# Shaping a nanobody around a tryptophan in a nucleotidyl transferase

A tryptophan on a surface loop is the landmark of this site, on a polymerase nucleotidyl transferase domain-containing protein from Rhodospirillales. The binder is a nanobody, numbered sequentially along its chain rather than by an antibody scheme. Every structure and outcome here is computed, and nothing is measured.

Target sequence: MNHGLTPSHITIIADVLAPFALQIERVGLFGSRATGTQKPGSDIDLVLYGPLTEAMVDRLWTRFTESLLPVSVDVVAYALIQWPALQRHIDSTMLPLLSQQDLIRLGQKAA

Starting nanobody: QVQLVESGGGLVQPGRSLRLSCAASGYIDGLVRMAWYRQAPGKQRELVASIFSESVIKYADSVKGRFTISRDNGKNTVYLQMNSLKPEDTAVYYCNVGVLDYWGQGTQVTVSS

Folding the sequences together gives this model.
């Protein structure tokens, strides 16, 4: 299954997430890019696992909005989901994208 | 499944205002983005505005300074205030919750003399 993200896109995603790497146990894709049904302009739907707070998620949304990614990014913290339909959608489609070690490693390069 | 229902569209003269509303029939998580899109005949659907929080809002360049998106916390409603309307704003406007690919049926906005 090919999510259509380039290494440059992956680097940008990791860079945006890096300030919170210790709170992110792993990063997954969900939705169309996780199932390979995306179009070139499709959003990037990211799920973050770990003990993230609402404030961290809000800051991540700001950082993605300010990033050089050419498409919109939806950021969801799995631990904060209170919507069973969204939880089921993520659980049924999730594709692993980045580990915590990946975030730490790539974030150190950007520093 | 939650239904999204848009309202507030209509026929108006250039320079006038409209306020669109999108009401959800059930629970929408407070930590997801809601958006307005529009599609004119023969064109691709385009983002008009999106809101995650009061501090995280995005607008298309073509509507900046004229349109304002807002969200009513606790009522699962998103609004689009459209000021200084132009003929090129003519389109069907759709409400969207992108994480589940939920779309309303759309409301027609026509700006014409």
């Amino acid at each position: 299954m090919n999510h259509g993200l380039t290494p440059s896109h992956i680097t940008i995603i990791a860079d945006v997430l890096a300030p919170f790497a210790l709170q992110i146990e792993r990063v997954g894709l969900f939705g169309s890019r996780a199932t390979g049904t995306q179009k070139p302009g499709s959003d990037i739907d990211l799920v973050l696992y770990g003990p993230l707070t609402e404030a961290m998620v809000d800051r991540l949304w700001t950082r993605f909005t300010e990033s050089l990614l050419p498409v919109s990014v939806d950021v969801v913290a799995y631990a904060l989901i209170q919507w069973p339909a969204l939880q089921r959608h993520i659980d049924s489609t999730m594709l692993p994208l980045l580990s915590q070690q990946d975030l730490i490693r790539l974030g150190q390069k950007a520093a | 499944q939650v239904q999204l229902v848009e309202s507030g569209g209509g026929l108006v003269q250039p320079g006038r205002s409209l306020r669109l509303s999108c009401a959800a029939s059930g629970y929408i998580d407070g930590l997801v983005r809601m958006a307005w899109y529009r599609q004119a005949p023969g064109k691709q659907r385009e983002l008009v505005a999106s809101i995650f929080s009061e501090s995280v809002i995005k607008y298309a360049d073509s509507v900046k300074g004229r349109f304002t998106i807002s969200r009513d916390n606790g009522k699962n409603t998103v609004y689009l205030q459209m000021n200084s309307l132009k003929p090129e704003d003519t389109a069907v406007y759709y409400c969207n919750v992108g994480v589940l690919d939920y779309w309303g049926q759309g409301t027609q906005v026509t700006v014409s003399s």

In the starting model, the binder's CDR1 and CDR3 loops surround that tryptophan, Trp83. CDR2 meets the target helix bearing Asp58 and Trp61, while the binder's Arg33 forms salt bridges with target Asp43 and Asp74. Each candidate makes its swaps in the best design so far and is compared with it.

## Arginine in place of Val56, valine in place of Leu100, tryptophan in place of Tyr102

Problem: Do these swaps weaken binding?

Solution: Yes, predicted binding falls sharply. Val56 in CDR2 originally rests on target Trp61, while Leu100 and Tyr102 in CDR3 touch target Trp83. The candidate has no reliable pose, so the loss cannot be traced to particular contacts.

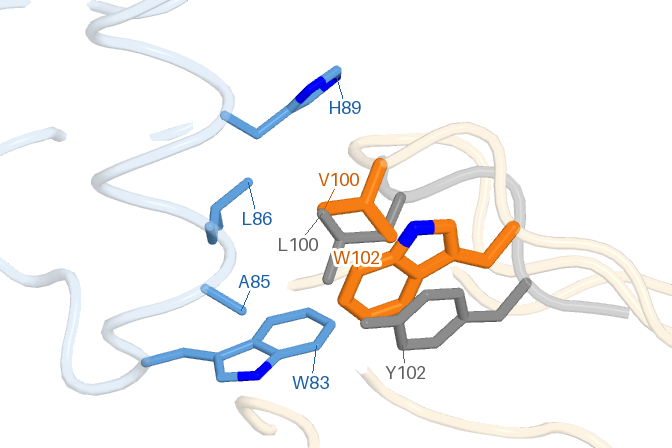
Valine in place of Leu100 and tryptophan in place of Tyr102 near target Trp83 and His89, with old side chains gray, new ones orange and target residues blue. Only one of the repeated predictions is pictured each time, with dashes for its possible hydrogen bonds; the text goes by what most predictions agree on, which may be fewer bonds.

## Leucine in place of Phe52, alanine in place of Ser53

Problem: Does this CDR2 pair bring about stronger binding?

Solution: No, modelled binding weakens. Phe52 spans target Val57, Asp58 and Trp61, but leucine reaches only Trp61. Alanine lacks the hydroxyl that bonds to Asp58, and the binder's Ser55 loses its bond there too. New contacts elsewhere apparently fail to compensate.

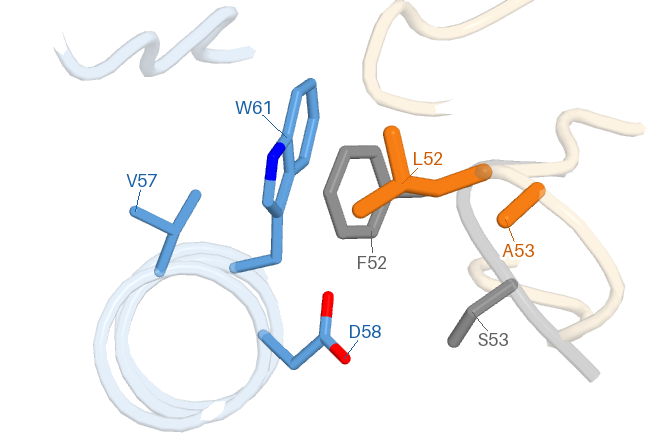
Leucine in place of Phe52 and alanine in place of Ser53 beside target Val57, Asp58 and Trp61.

## Lysine in place of Tyr27, threonine in place of Ile28, glycine in place of Ser55

Problem: What binding outcome is expected?

Solution: Binding is likely much impaired, and no dependable pose emerges. Tyr27 and Ile28 in CDR1 ordinarily cover target Trp83, and Ser55 bonds to target Asp58. The swaps plausibly cost both nonpolar cover and a hydrogen bond.

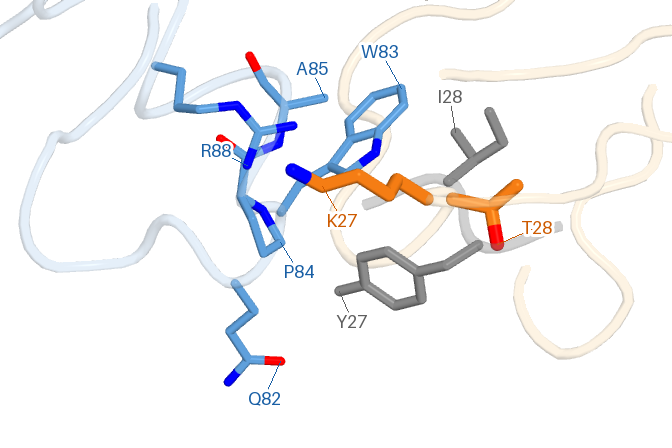
Lysine in place of Tyr27 and threonine in place of Ile28, overlaid on the earlier pose near target Gln82 and Trp83.

## Glutamate in place of Asp29, tyrosine in place of Arg33, leucine in place of Phe52

Problem: Which binds more strongly, this candidate or the best design so far?

Solution: The best design so far, by a wide predicted margin. The candidate's placement is uncertain. Tyrosine cannot reproduce Arg33's salt bridges, a possible cause, but the swaps also alter residues touching target Trp83 and Trp61.

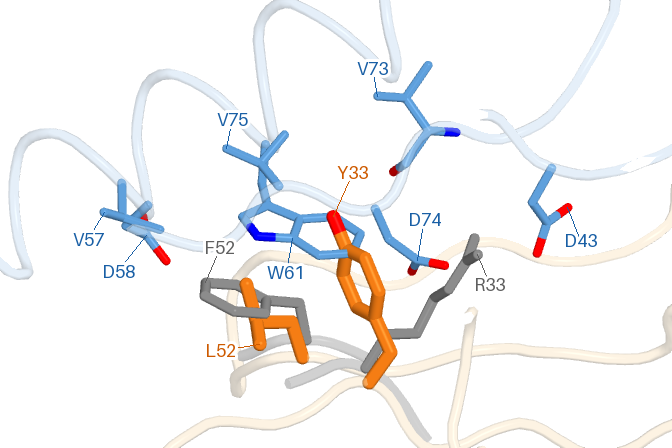
Tyrosine in place of Arg33 and leucine in place of Phe52, overlaid on the earlier pose near target Asp43, Trp61 and Asp74.

## Aspartate in place of Tyr27, leucine in place of Asp29

Problem: Would this CDR1 pair disrupt binding?

Solution: Yes, severe disruption is predicted, with no settled pose. Tyr27's ring lies against target Gln82 and Trp83, and a small charged group may cover them poorly. Leucine also cannot make Asp29's side-chain hydrogen bond to the Gln82 backbone.

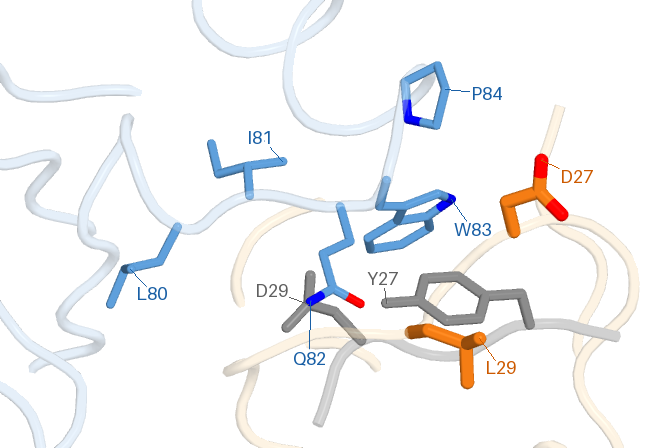
Aspartate in place of Tyr27 and leucine in place of Asp29 near target Gln82 and Trp83.

## Serine in place of Asp29, asparagine in place of Leu31, threonine in place of Ile57

Problem: Do these swaps weaken binding?

Solution: Yes, greatly in the model. Serine loses the bond to target Gln82 and only grazes Trp83. Polar asparagine scarcely reaches target Glu54 and Leu80, against which Leu31 packs, so thinner CDR1 contact may contribute. Binder position 57 has no lasting contact either way.

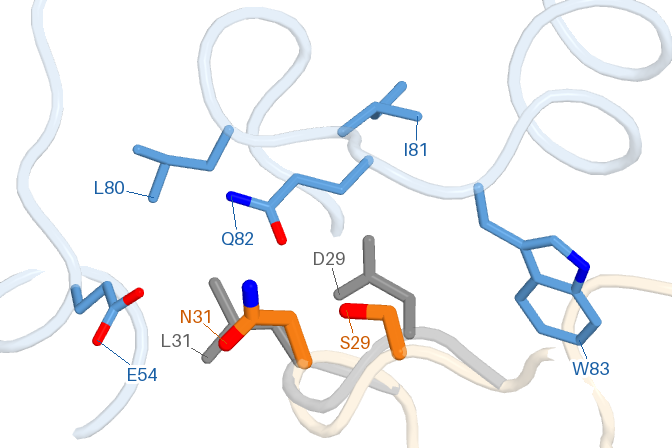
Serine in place of Asp29 and asparagine in place of Leu31 near target Glu54, Leu80 and Trp83.

## Leucine in place of Ile28, proline in place of Asp29, leucine in place of Phe52

Problem: Does this combination bring about stronger binding?

Solution: No, predicted binding is far weaker, and the pose is unresolved. Ile28 and Asp29 both touch target Trp83 beforehand. Proline could bend their loop, though Phe52's ring is also removed from target Trp61.

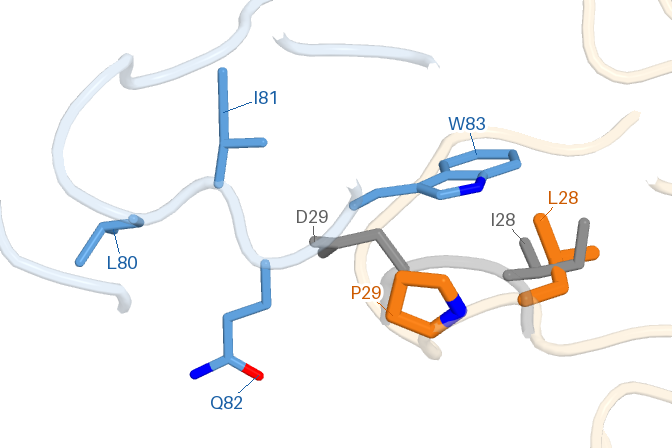
Leucine in place of Ile28 and proline in place of Asp29, overlaid on the earlier pose near target Gln82 and Trp83.

## Glutamine in place of Tyr27, histidine in place of Tyr102

Problem: How is binding expected to change?

Solution: It is likely much impaired. Both tyrosines touch target Trp83, and neither replacement keeps a steady target contact. The binder's framework Val2 moves against Trp83, but seems a poor substitute for their packing.

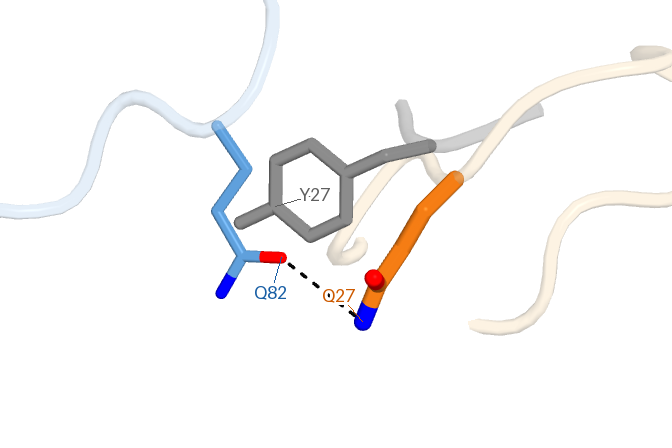
Glutamine in place of Tyr27 near target Gln82, with the old binder overlaid on the new pose.

## Phenylalanine in place of Val56, glutamine in place of Gly98

Problem: How does this candidate rank against the best design so far?

Solution: Its predicted binding is far weaker, without a trustworthy pose. Val56 sits against target Trp61, and Gly98 in CDR3 just brushes target Asp74. Both replacements add bulk, so crowding is possible.

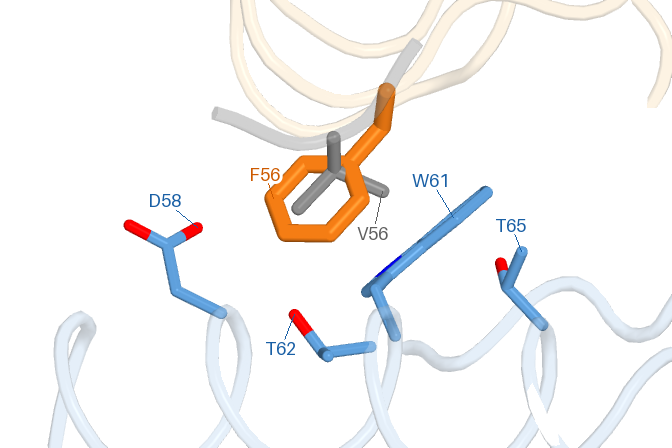
Phenylalanine in place of Val56 near target Trp61, Thr62 and Thr65.

## Serine in place of Asp29, isoleucine in place of Val56

Problem: Would these swaps disrupt binding?

Solution: Yes, badly, according to the prediction. Isoleucine preserves the contact with target Trp61, but serine holds neither of Asp29's partners, target Gln82 and Trp83. The binder's Tyr27 and Tyr102 also leave Trp83, suggesting a wider loosening.

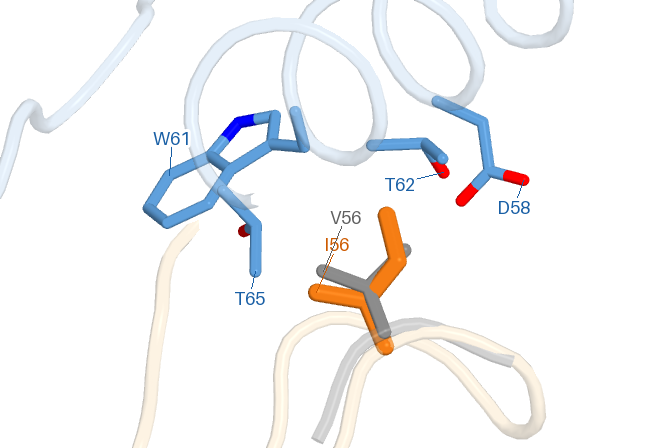
Isoleucine in place of Val56 near target Asp58 and Trp61.

## Asparagine in place of Asp29, glycine in place of Val99, aspartate in place of Tyr102

Problem: Do these swaps weaken binding?

Solution: Yes, computed binding drops steeply, and no clear pose remains. Val99 in CDR3 normally packs against target Phe30, Asp74 and Leu86. Glycine could leave a gap there, while the other swaps alter two neighbors of target Trp83.

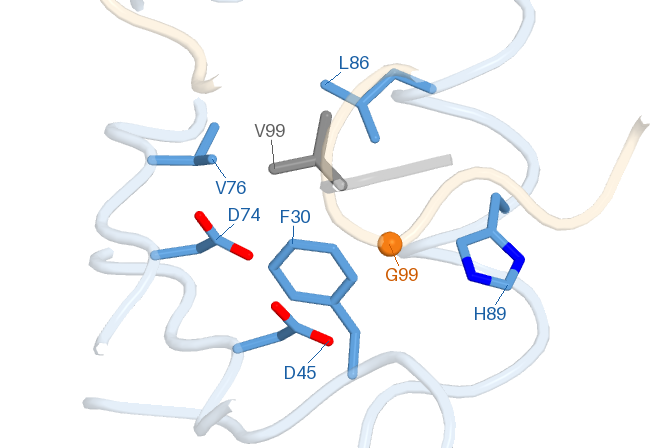
Glycine in place of Val99 near target Phe30, Asp74 and Leu86.

## Threonine in place of Val56, histidine in place of Tyr102

Problem: Does this pair bring about stronger binding?

Solution: No, predicted binding weakens. Threonine keeps valine's contact with target Trp61 and adds a hydrogen bond to target Thr62. Histidine, however, loses Trp83, and the binder's Arg33 stops bonding to target Ser72. These losses may outweigh the gain.

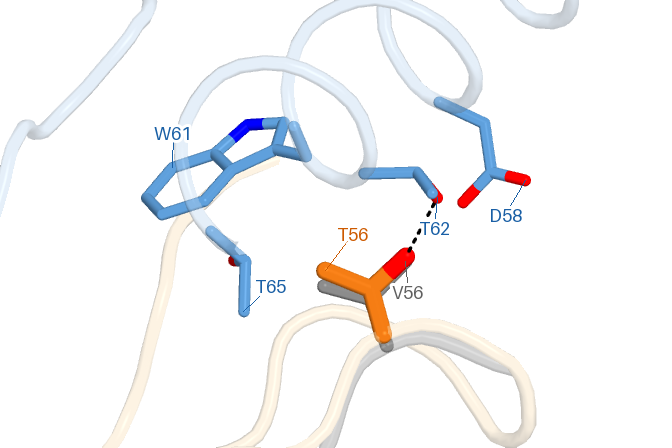
Threonine in place of Val56 near target Trp61 and Thr62.

## Isoleucine in place of Val56, isoleucine in place of Leu100, phenylalanine in place of Tyr102

Problem: What is the expected effect on binding?

Solution: Binding is likely impaired. Ile56 still touches target Trp61, but Ile100 misses target Ala85 and Phe102 slips off Trp83. Both CDR2 serines lose their bonds to target Asp58, although bonds form elsewhere. Even similar side chains can apparently shift the fit.

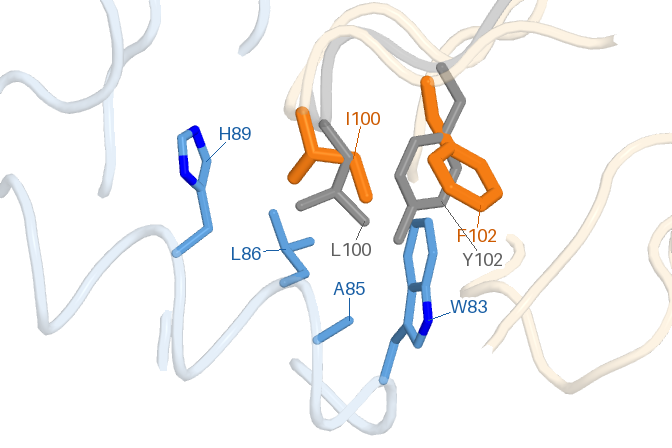
Isoleucine in place of Leu100 and phenylalanine in place of Tyr102 near target Trp83, Ala85, Leu86 and His89.

## Asparagine in place of Tyr27, aspartate in place of Leu100, glutamate in place of Tyr102

Problem: Which binds more strongly, this candidate or the best design so far?

Solution: The best design so far is predicted to be much stronger, and the candidate cannot be placed reliably. All three original residues pack against target Trp83. Polar and charged replacements probably suit this largely nonpolar patch poorly.

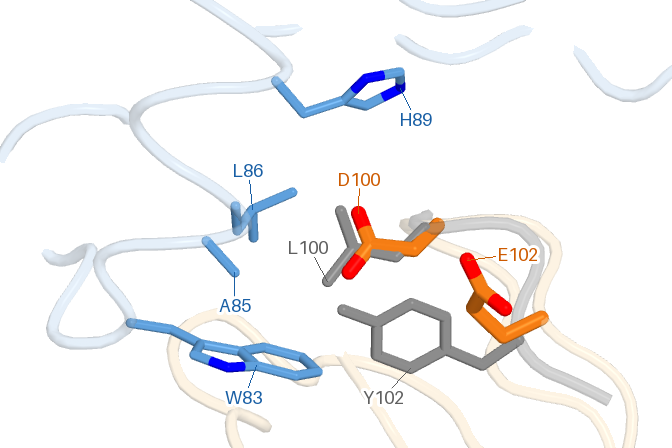
Aspartate in place of Leu100 and glutamate in place of Tyr102, overlaid on the earlier pose near target Trp83 and Leu86.

## Glycine in place of Ser53, phenylalanine in place of Leu100

Problem: Would these swaps disrupt binding?

Solution: Yes, modelled binding suffers greatly. Phenylalanine retains leucine's partners, target Trp83, Ala85, Leu86 and His89, but the binder's Tyr102 loses Trp83. Gly53 cannot keep serine's bond to target Asp58, and Ser55's goes too. Either swap could be responsible.

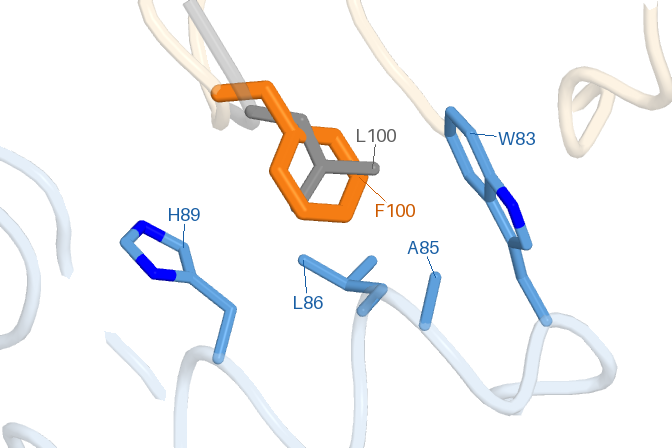
Phenylalanine in place of Leu100 near target Trp83, Ala85, Leu86 and His89.

## Methionine in place of Leu31, tyrosine in place of Phe52, isoleucine in place of Tyr102

Problem: Do these swaps weaken binding?

Solution: No, they strengthen predicted binding, and all three carry forward. Methionine keeps target Glu54 and trades Leu80 for Val57. Tyrosine gives up Val57 but stays on target Trp61 and adds a hydrogen bond to Asp58, as both CDR2 serines lose theirs. Isoleucine maintains packing on Trp83, and the binder's Tyr27 gains a bond to target Gln82. A ring that both packs and bonds plausibly helps, but no swap is tested alone.

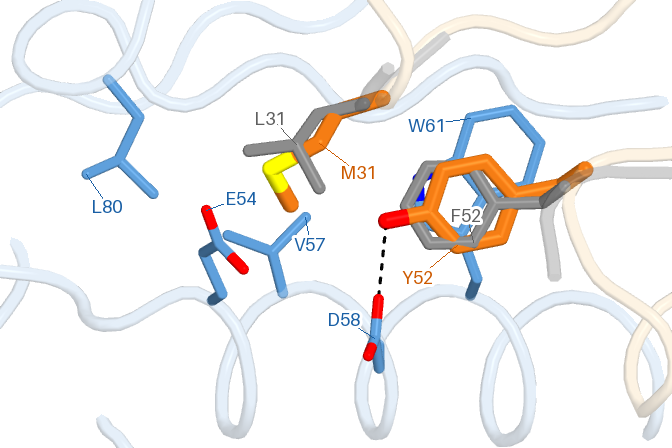
Methionine in place of Leu31 and tyrosine in place of Phe52 near target Glu54, Val57, Asp58 and Trp61.

## Serine in place of Asp29, isoleucine in place of Val99

Problem: Does this pair bring about stronger binding than the updated best design so far?

Solution: Yes, stronger binding is predicted, and both swaps are kept. Isoleucine leaves target Asp74 but retains Phe30 and Leu86, whose nonpolar surface its extra carbon may fill better. Serine drops the bond to target Gln82 and only skims Trp83. The binder's Arg33 gains a bond to the target's Val73 backbone while losing its Asp43 salt bridge, and Tyr27 loses its bond to Gln82. Ser29 also appears in two much poorer candidates, so its effect may depend on the accompanying swaps.

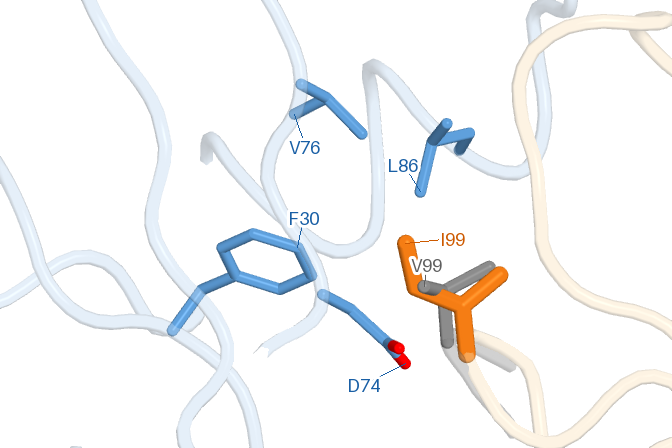
Isoleucine in place of Val99 near target Phe30, Asp74 and Leu86.

## What this target wants from a binder

The best design overall carries Ser29, Met31, Tyr52, Ile99 and Ile102. Its interface is confidently modelled, and its predicted binding is far better than the starting nanobody's.

Final sequence: QVQLVESGGGLVQPGRSLRLSCAASGYISGMVRMAWYRQAPGKQRELVASIYSESVIKYADSVKGRFTISRDNGKNTVYLQMNSLKPEDTAVYYCNVGILDIWGQGTQVTVSS

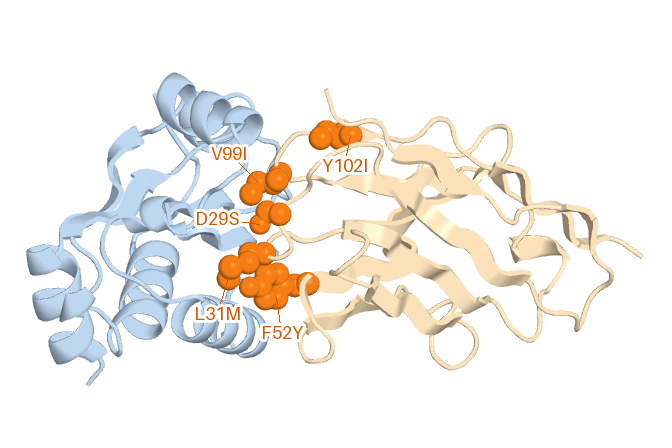
The final complex, with the target pale blue, the binder pale orange and the changed side chains as orange spheres.

The predictions favor a nonpolar collar around target Trp83, supplied by the binder's Val2, Tyr27, Ile28, Val32, Val97, Leu100 and Ile102. Beside it, they favor branched aliphatic side chains: Ile99 against target Phe30 and Leu86, and Leu100 extending to Ala85, Leu86 and His89.

Along the target helix, the favored binder has a hydroxyl-bearing ring at position 52 for Asp58 and Trp61, a compact valine at 56, and methionine at 31 for Glu54 and Val57. The binder's Arg33 supplies a positive charge for target Asp74.

The predictions discourage small polar or charged replacements at binder positions 27, 100 and 102, leucine at 52, bulky residues at 56 and glycine at 99. Because the swaps always come in groups, these preferences are inferences from combinations.